Designing a small binder for Synechocystis ssr2439

The target was ssr2439, an uncharacterized protein from Synechocystis sp. Its binding site combined a largely hydrophobic stretch of beta strands with a neighboring helix and more polar loops.

Target sequence: MQAQTFSHLHSQSSQRTTEVTLYLTIPESYRQEPIVTQLVSRYQLQVNILAATLGTNGGQGQFKLTLIGHAQAINNALAYLEQLQVTIVLDQESDGW

Starting sequence of the 66-residue minibinder: SEHLPRKEFIEGFKSGVNNMPQLLKEHSEDVIIELMFLLMIPSPEQEELLKELTKKYYRKWKKENQ

Structure prediction before any mutation:
Amino acid sequence: MQAQTFSHLHSQSSQRTTEVTLYLTIPESYRQEPIVTQLVSRYQLQVNILAATLGTNGGQGQFKLTLIGHAQAINNALAYLEQLQVTIVLDQESDGW
Amino acid sequence: SEHLPRKEFIEGFKSGVNNMPQLLKEHSEDVIIELMFLLMIPSPEQEELLKELTKKYYRKWKKENQ
């Protein structure tokens, strides 16, 4: 397998700035690292908060976020988010690829 | 935590909050405070600062948009 060759060929595409919109649900019990701060500091992403809704009595929060940065950093951030006790839904409208 | 890292943290938070005018329009002060707690997860030392900063931003925004 040629994983090292693959990384060299894809460095150019992983350096391109791209944008992904997603919905993030943070449950009331979530008391781990601050998600937006980690996305900015750990993955060097810009994060815009487009909309937010609280659940009943200020329990969970649902956020519509846009992540902006290098494609590989966004992929790594999505994998990171999947490991947290949160729910993520990517926005897949007509251009959802 | 040190005052410099806290100050820089809050300044970064202020920059992010300015990108959410629809949230300020749609939600009460208490709801915005809870949303910011979910996003920022302040330390016990930072909780009152985050509340006061969010209140100040919300009330300033509401006054300017009446």
């Amino acid at each position: 397998m040629q994983a090292q060759t693959f990384s060299h060929l894809h460095s150019q595409s992983s350096q391109r700035t791209t944008e992904v919109t997603l919905y993030l649900t943070i449950p009331e019990s979530y008391r781990q690292e601050p998600i937006v701060t980690q996305l900015v500091s750990r993955y060097q992403l810009q994060v815009n908060i487009l909309a937010a809704t609280l659940g009943t009595n200020g329990g969970q929060g649902q956020f519509k976020l846009t992540l902006i940065g290098h494609a590989q950093a966004i992929n790594n951030a999505l994998a990171y988010l999947e490991q947290l006790q949160v729910t993520i839904v990517l926005d897949q409208e007509s251009d959802g690829w | 935590s040190e005052h410099l890292p806290r100050k820089e943290f809050i300044e970064g938070f202020k920059s992010g909050v300015n990108n959410m005018p629809q949230l300020l329009k749609e939600h009460s002060e208490d709801v915005i405070i809870e949303l910011m707690f979910l996003l920022m997860i302040p330390s016990p030392e930072q909780e009152e600062l985050l509340k006061e900063l969010t209140k100040k931003y919300y009330r300033k925004w509401k006054k300017e948009n009446q």

All structures and binding effects described here were computed, not measured.

At the start, binder Met20 and Leu23 lay against the target strand carrying Ile49, Ala51 and Ala52, while the binder's third helix covered target Val36, Leu54 and Phe63. Each step mutated the running best and was compared with it, and only improvements were carried forward.

The first step changed valine 31 to tryptophan in the binder's third helix, where the valine had touched target Leu54. Following this mutation, the complex was predicted to be about equally stable, and valine stayed. The tryptophan reached target Ala52 as well, but binder His27 lost its hydrogen bond to that residue's backbone. Gains and losses may have cancelled.

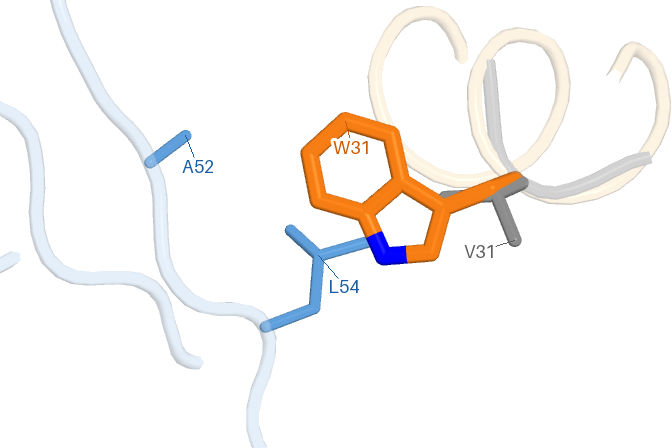
Valine 31 to tryptophan near target Ala52 and Leu54, with the old binder laid onto the new pose, the old side chain gray, the new one orange and target residues blue. Only one of the repeated predictions is pictured each time, with dashes for its possible hydrogen bonds; only those that persist from model to model count as bonds in the text.

Next came isoleucine 41 to glycine, in a binder loop that had rested against target Tyr30 and Pro34. As modeled, the mutation appeared to enhance binding slightly, and it entered the running best. The glycine only grazed the target loop, but binder Leu39 gained a backbone hydrogen bond with target Val36. Glycine's flexibility may have let the neighboring backbone settle.

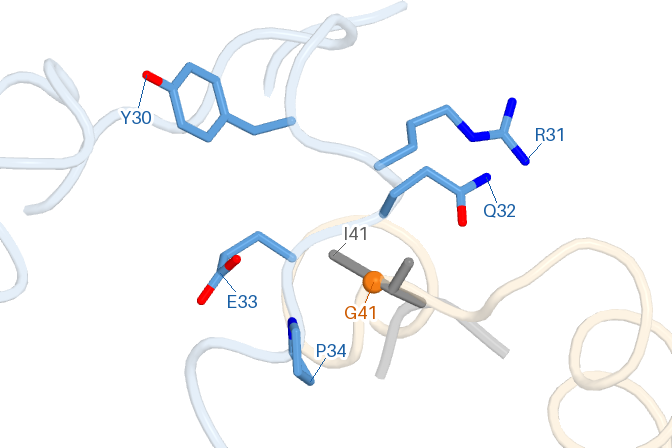
Isoleucine 41 to glycine beside target Tyr30 through Pro34.

The same position then went from glycine 41, which skimmed target Arg31 through Pro34, to asparagine. With the running best as the baseline, predicted affinity stayed about level, so glycine remained. The asparagine hydrogen-bonded to target Arg31 and touched Glu33 and Pro34. Such polar bonds may only have repaid the cost of displacing water.

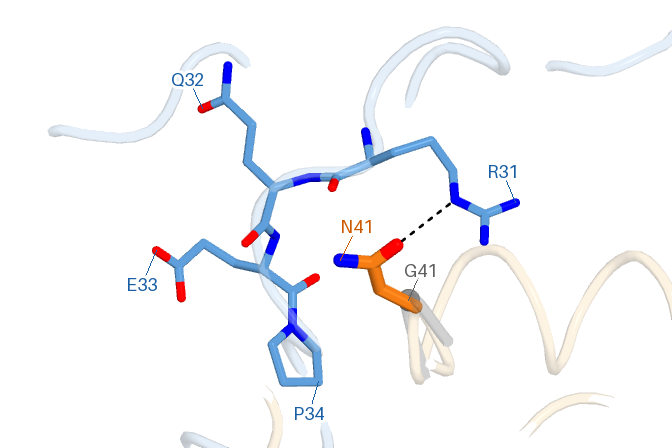
Glycine 41 to asparagine beside target Arg31, Gln32, Glu33 and Pro34.

Leucine 38 to valine shortened a third-helix side chain that had met target Gln60 and Phe63. The modeled complex was about as stable afterward, and leucine was retained. Valine still reached target Phe63 and also touched Ile26, suggesting that either aliphatic residue could serve this hydrophobic patch.

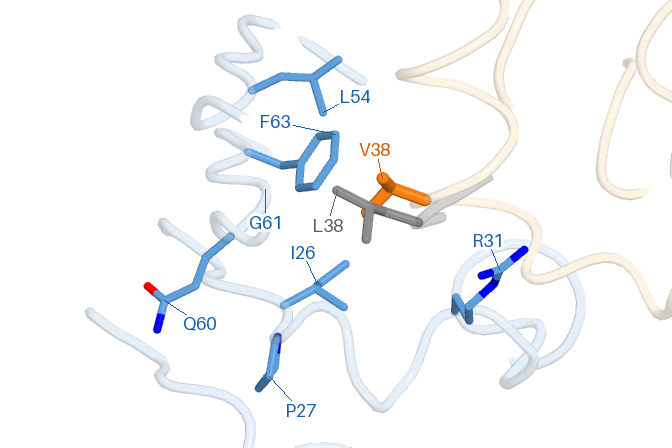
Leucine 38 to valine among target residues including Ile26, Gln60 and Phe63.

The following step paired leucine 35 to valine with methionine 40 to lysine, both in the third helix. The leucine had nestled against target Ala52, Leu54 and Phe63, while the methionine had only brushed the region around target Pro34 and Thr37. In the model, the pair appeared to impair binding severely, and it was dropped. The binder could not be placed reliably, so no contacts explained the result. Valine may have underfilled the patch, or lysine may have brought charge too near the interface, but neither mutation was tested alone.

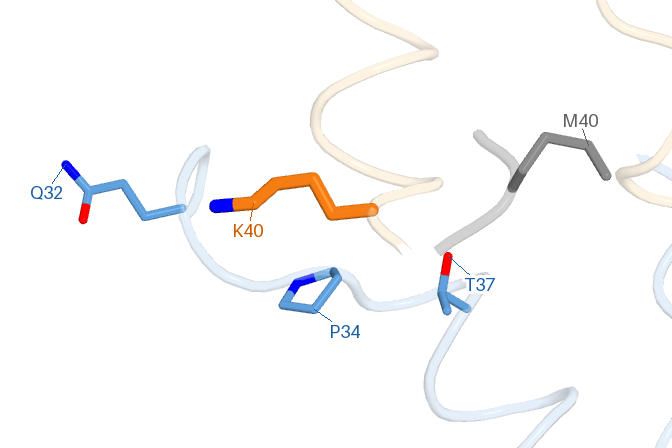
Methionine 40 to lysine near target Gln32, Pro34 and Thr37, with the old binder laid onto the new pose.

In the binder's second helix, leucine 23 to isoleucine altered a residue lying across target Ile49, Ala51 and Ala52. Predicted affinity held near that of the running best, which was unchanged. Isoleucine kept the alanines but lost Ile49, so this surface seemed to tolerate a differently branched hydrophobic group.

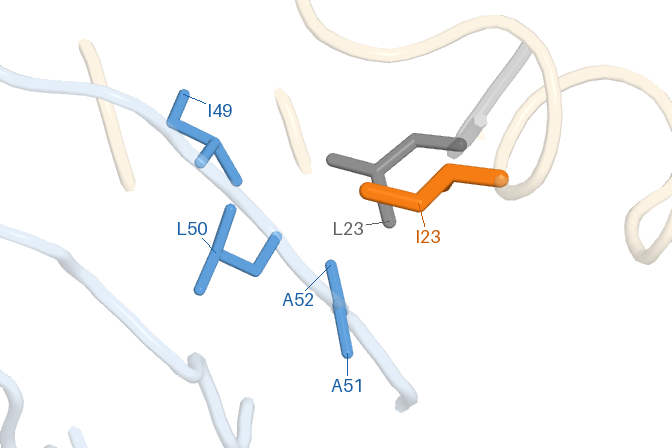
Leucine 23 to isoleucine beside target Ile49 through Ala52.

Proline 42 to aspartate placed a charge in a binder loop, where the proline had scarcely reached target Arg31 and Gln32. Following the mutation, computed stability was much the same, and proline stayed. The aspartate formed a salt bridge and a backbone hydrogen bond with target Arg31. Competition from water, or the loss of proline's rigidity, may have offset them.

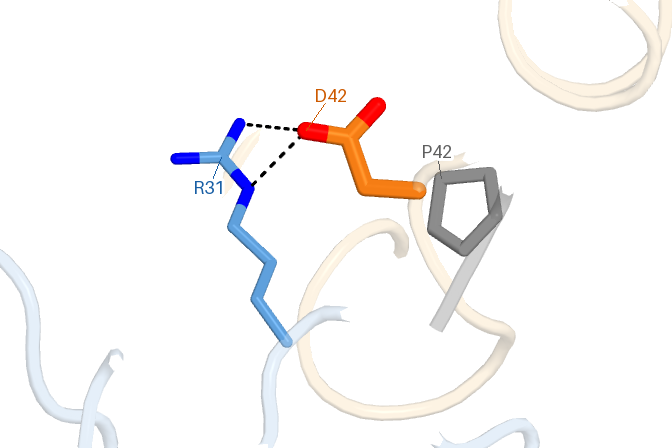
Proline 42 to aspartate beside target Arg31.

The next step combined glutamate 2 to asparagine, leucine 23 to valine and leucine 35 to isoleucine. The glutamate, near the binder's amino terminus, had no lasting target contact. Binder Leu23 had covered target Ile49, Ala51 and Ala52, and binder Leu35 had covered target Ala52, Leu54 and Phe63. Modeled together, the mutations appeared to enhance binding greatly, and all were carried forward. Binder Val23 and Ile35 kept the same partners, and Asn2 merely grazed target Gln32, so the contacts did not explain the gain. A closer hydrophobic fit or the removal of a negative charge was plausible, but no single mutation could be credited.

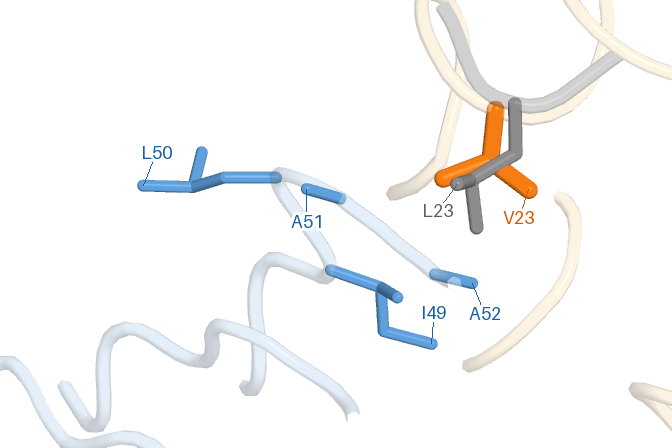
Leucine 23 to valine beside target Ile49 through Ala52.

Glycine 12 to valine added a side chain to the binder's first helix, at a point that had hardly touched target Thr37. Relative to the running best, it raised predicted affinity and was kept. The valine sat against Thr37 and Val40 on the target helix, probably covering nonpolar surface that glycine had left open.

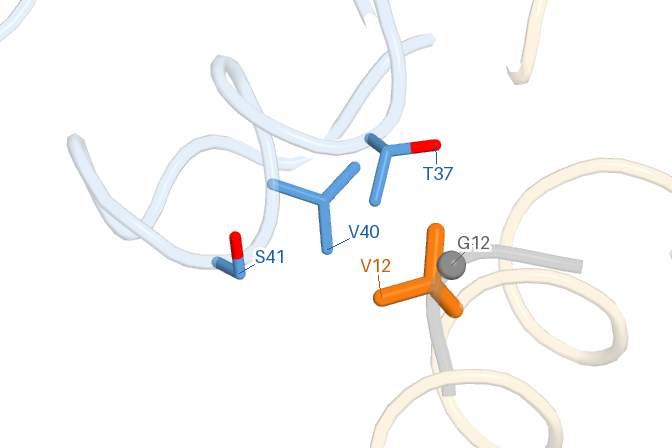
Glycine 12 to valine facing target Thr37, Val40 and Ser41.

One helical turn along, serine 15 to isoleucine replaced a residue in faint contact with target Val40. The resulting complex was predicted to be about as stable, and serine remained. Isoleucine made fuller contact with target Val40, but perhaps added little because binder Val12 already lay against it.

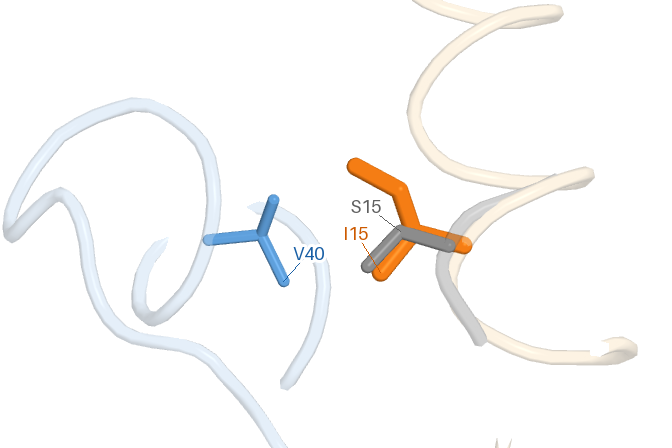
Serine 15 to isoleucine beside target Val40.

Leucine 4 to histidine and asparagine 19 to methionine came together. The leucine, in the binder's opening loop, had touched target Thr37 and Ser41. The asparagine, in the binder's strand, had met target Asn48 and shared a backbone hydrogen bond with target Ile49. The modeled pair appeared to enhance binding and became the running best. Binder His4 lay against target Pro34, Thr37 and Gln38 and hydrogen-bonded to Gln38 and Ser41, while binder Met19 leaned on target Ile49. A polar ring plausibly suited the polar helix face, and methionine the hydrophobic strand, though their contributions were not separated.

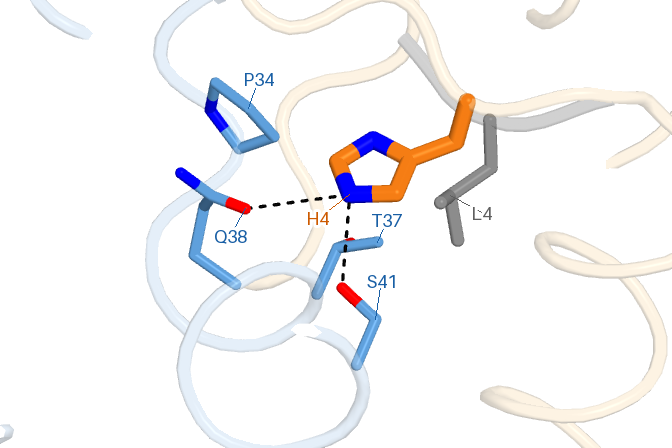
Leucine 4 to histidine beside target Pro34, Thr37, Gln38 and Ser41.

Valine 31 to glutamate put a charge where the binder touched target Leu54. This kept predicted affinity near baseline, and valine again stayed. Glutamate preserved the contact, probably through its methylene groups, with its charge left in water. Together with the tryptophan result, this suggested a permissive position at the rim.

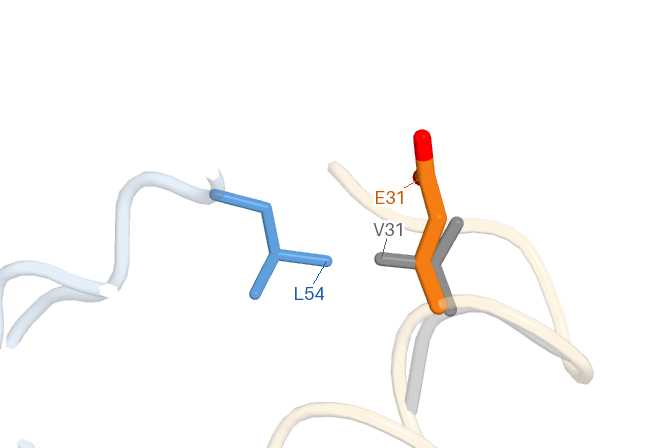
Valine 31 to glutamate beside target Leu54.

Serine 15 to threonine added a methyl group to a binder residue whose backbone by then hydrogen-bonded to target Gln46. Following this mutation, the predicted complex was far less stable, and serine was retained. Threonine lost that bond and only skimmed target Val40 and Val47, while binder His4 lost contacts with target Pro34, Thr37 and Gln38. The binder may have shifted. Branching alone was an incomplete explanation, since isoleucine had been tolerated here, although before binder positions 4 and 19 changed.

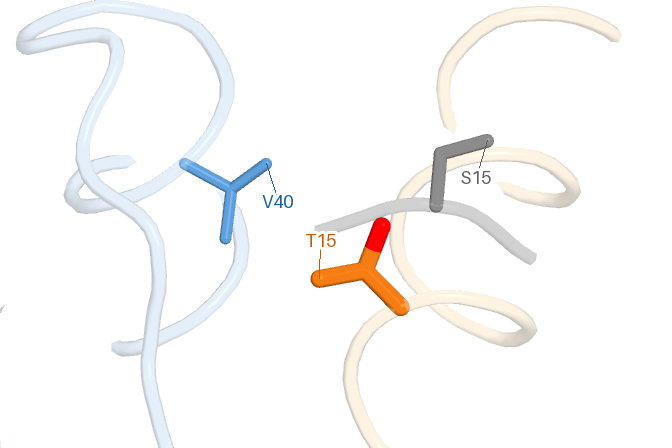
Serine 15 to threonine beside target Val40.

Isoleucine 35 to methionine revisited the third-helix position facing target Ala52, Leu54 and Phe63. In the model it appeared to leave binding essentially unaffected, so isoleucine stayed. Methionine kept those partners and added target Thr53, while binder Leu38 lost touch with target Ile26 and Gln60. The flexible chain seemed to redistribute the packing without improving it.

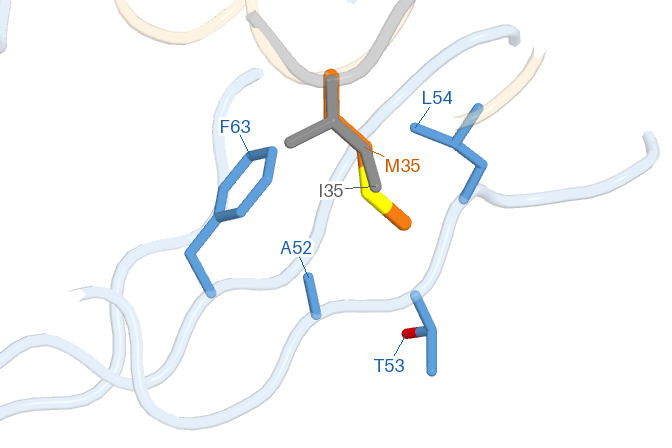
Isoleucine 35 to methionine beside target Ala52, Thr53, Leu54 and Phe63.

Valine 12 to tyrosine enlarged the first-helix residue resting on target Thr37 and Val40. Against the running best, it sharply lowered predicted affinity and was discarded. Tyrosine kept those neighbors and reached target Ser41, but binder His4 lost contacts with target Pro34, Thr37 and Gln38. The ring was probably too bulky for a space that glycine had underfilled and valine had fitted.

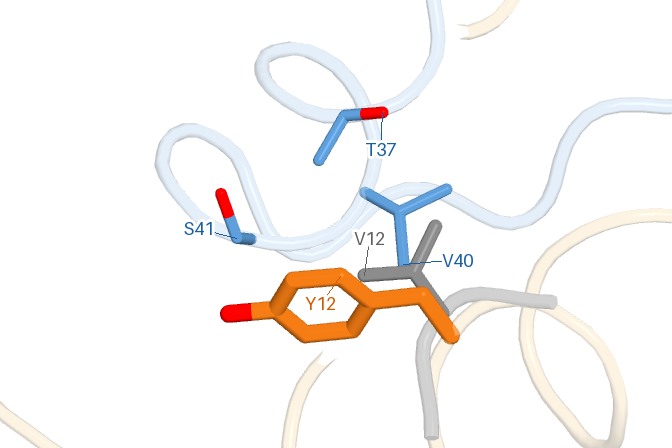
Valine 12 to tyrosine facing target Thr37, Val40 and Ser41.

Valine 17 to alanine trimmed a residue in the binder's strand that had touched target Ile49. Afterward the computed complex was about equally stable, and valine remained. Alanine made only glancing contact with target Val47 and Ile49, but new hydrogen bonds, from binder Ser15 to target Val47 and binder Asn18 to target Asn48, may have compensated. Binder His4 lost the same contacts here as in the threonine and tyrosine variants, so that loss alone could not explain their large setbacks.

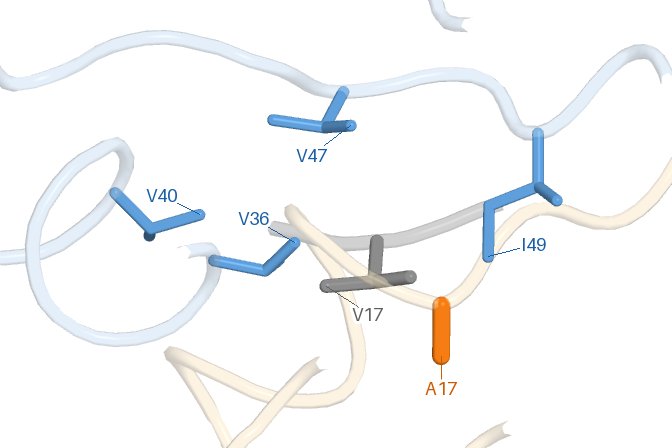
Valine 17 to alanine near target Val36, Val40, Val47 and Ile49.

The best design overall differed from the start by Asn2, His4, Val12, Met19, Val23, Ile35 and Gly41. It was predicted to bind far better, with a confidently modeled interface.

Its sequence: SNHHPRKEFIEVFKSGVNMMPQVLKEHSEDVIIEIMFLLMGPSPEQEELLKELTKKYYRKWKKENQ

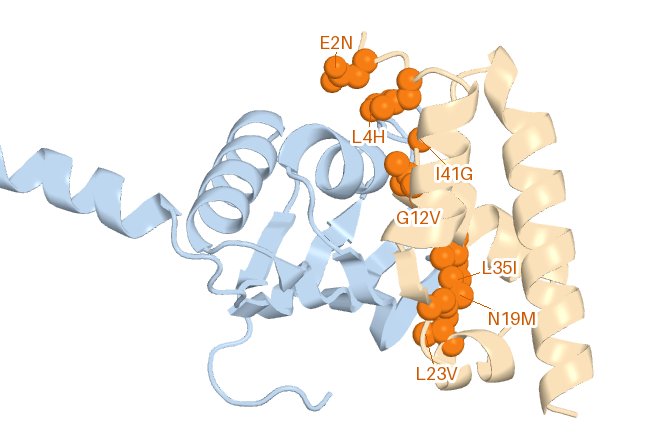
The whole final complex, with the target pale blue, the binder pale orange and side chains that differ from the start shown as orange spheres.

Taken together, the predictions favored a binder that covered the target's hydrophobic strands with aliphatic side chains. Binder Ile35, Leu38 and Leu39 gathered around target Phe63, while binder Met19, Met20 and Val23 lined the stretch from target Ile49 to Ala51. Backbone hydrogen bonds from binder Gly16, Asn18 and Met20 fastened the target strand at Val47 and Ile49. Against the target helix, the models preferred a compact hydrophobic residue at binder position 12, along with a hydrogen-bonding histidine at 4, whose benefit was seen only together with Met19. At binder position 41, glycine was slightly preferred to isoleucine, and asparagine did about as well as glycine.

The predictions argued against tyrosine at binder position 12, threonine at 15 in the final setting, and valine at 35 combined with lysine at 40. Binder position 31 accepted very different side chains, and extra polar bonds to target Arg31 brought no clear gain. The models appeared to favor side chains that fitted the available space over those that simply touched more of the target.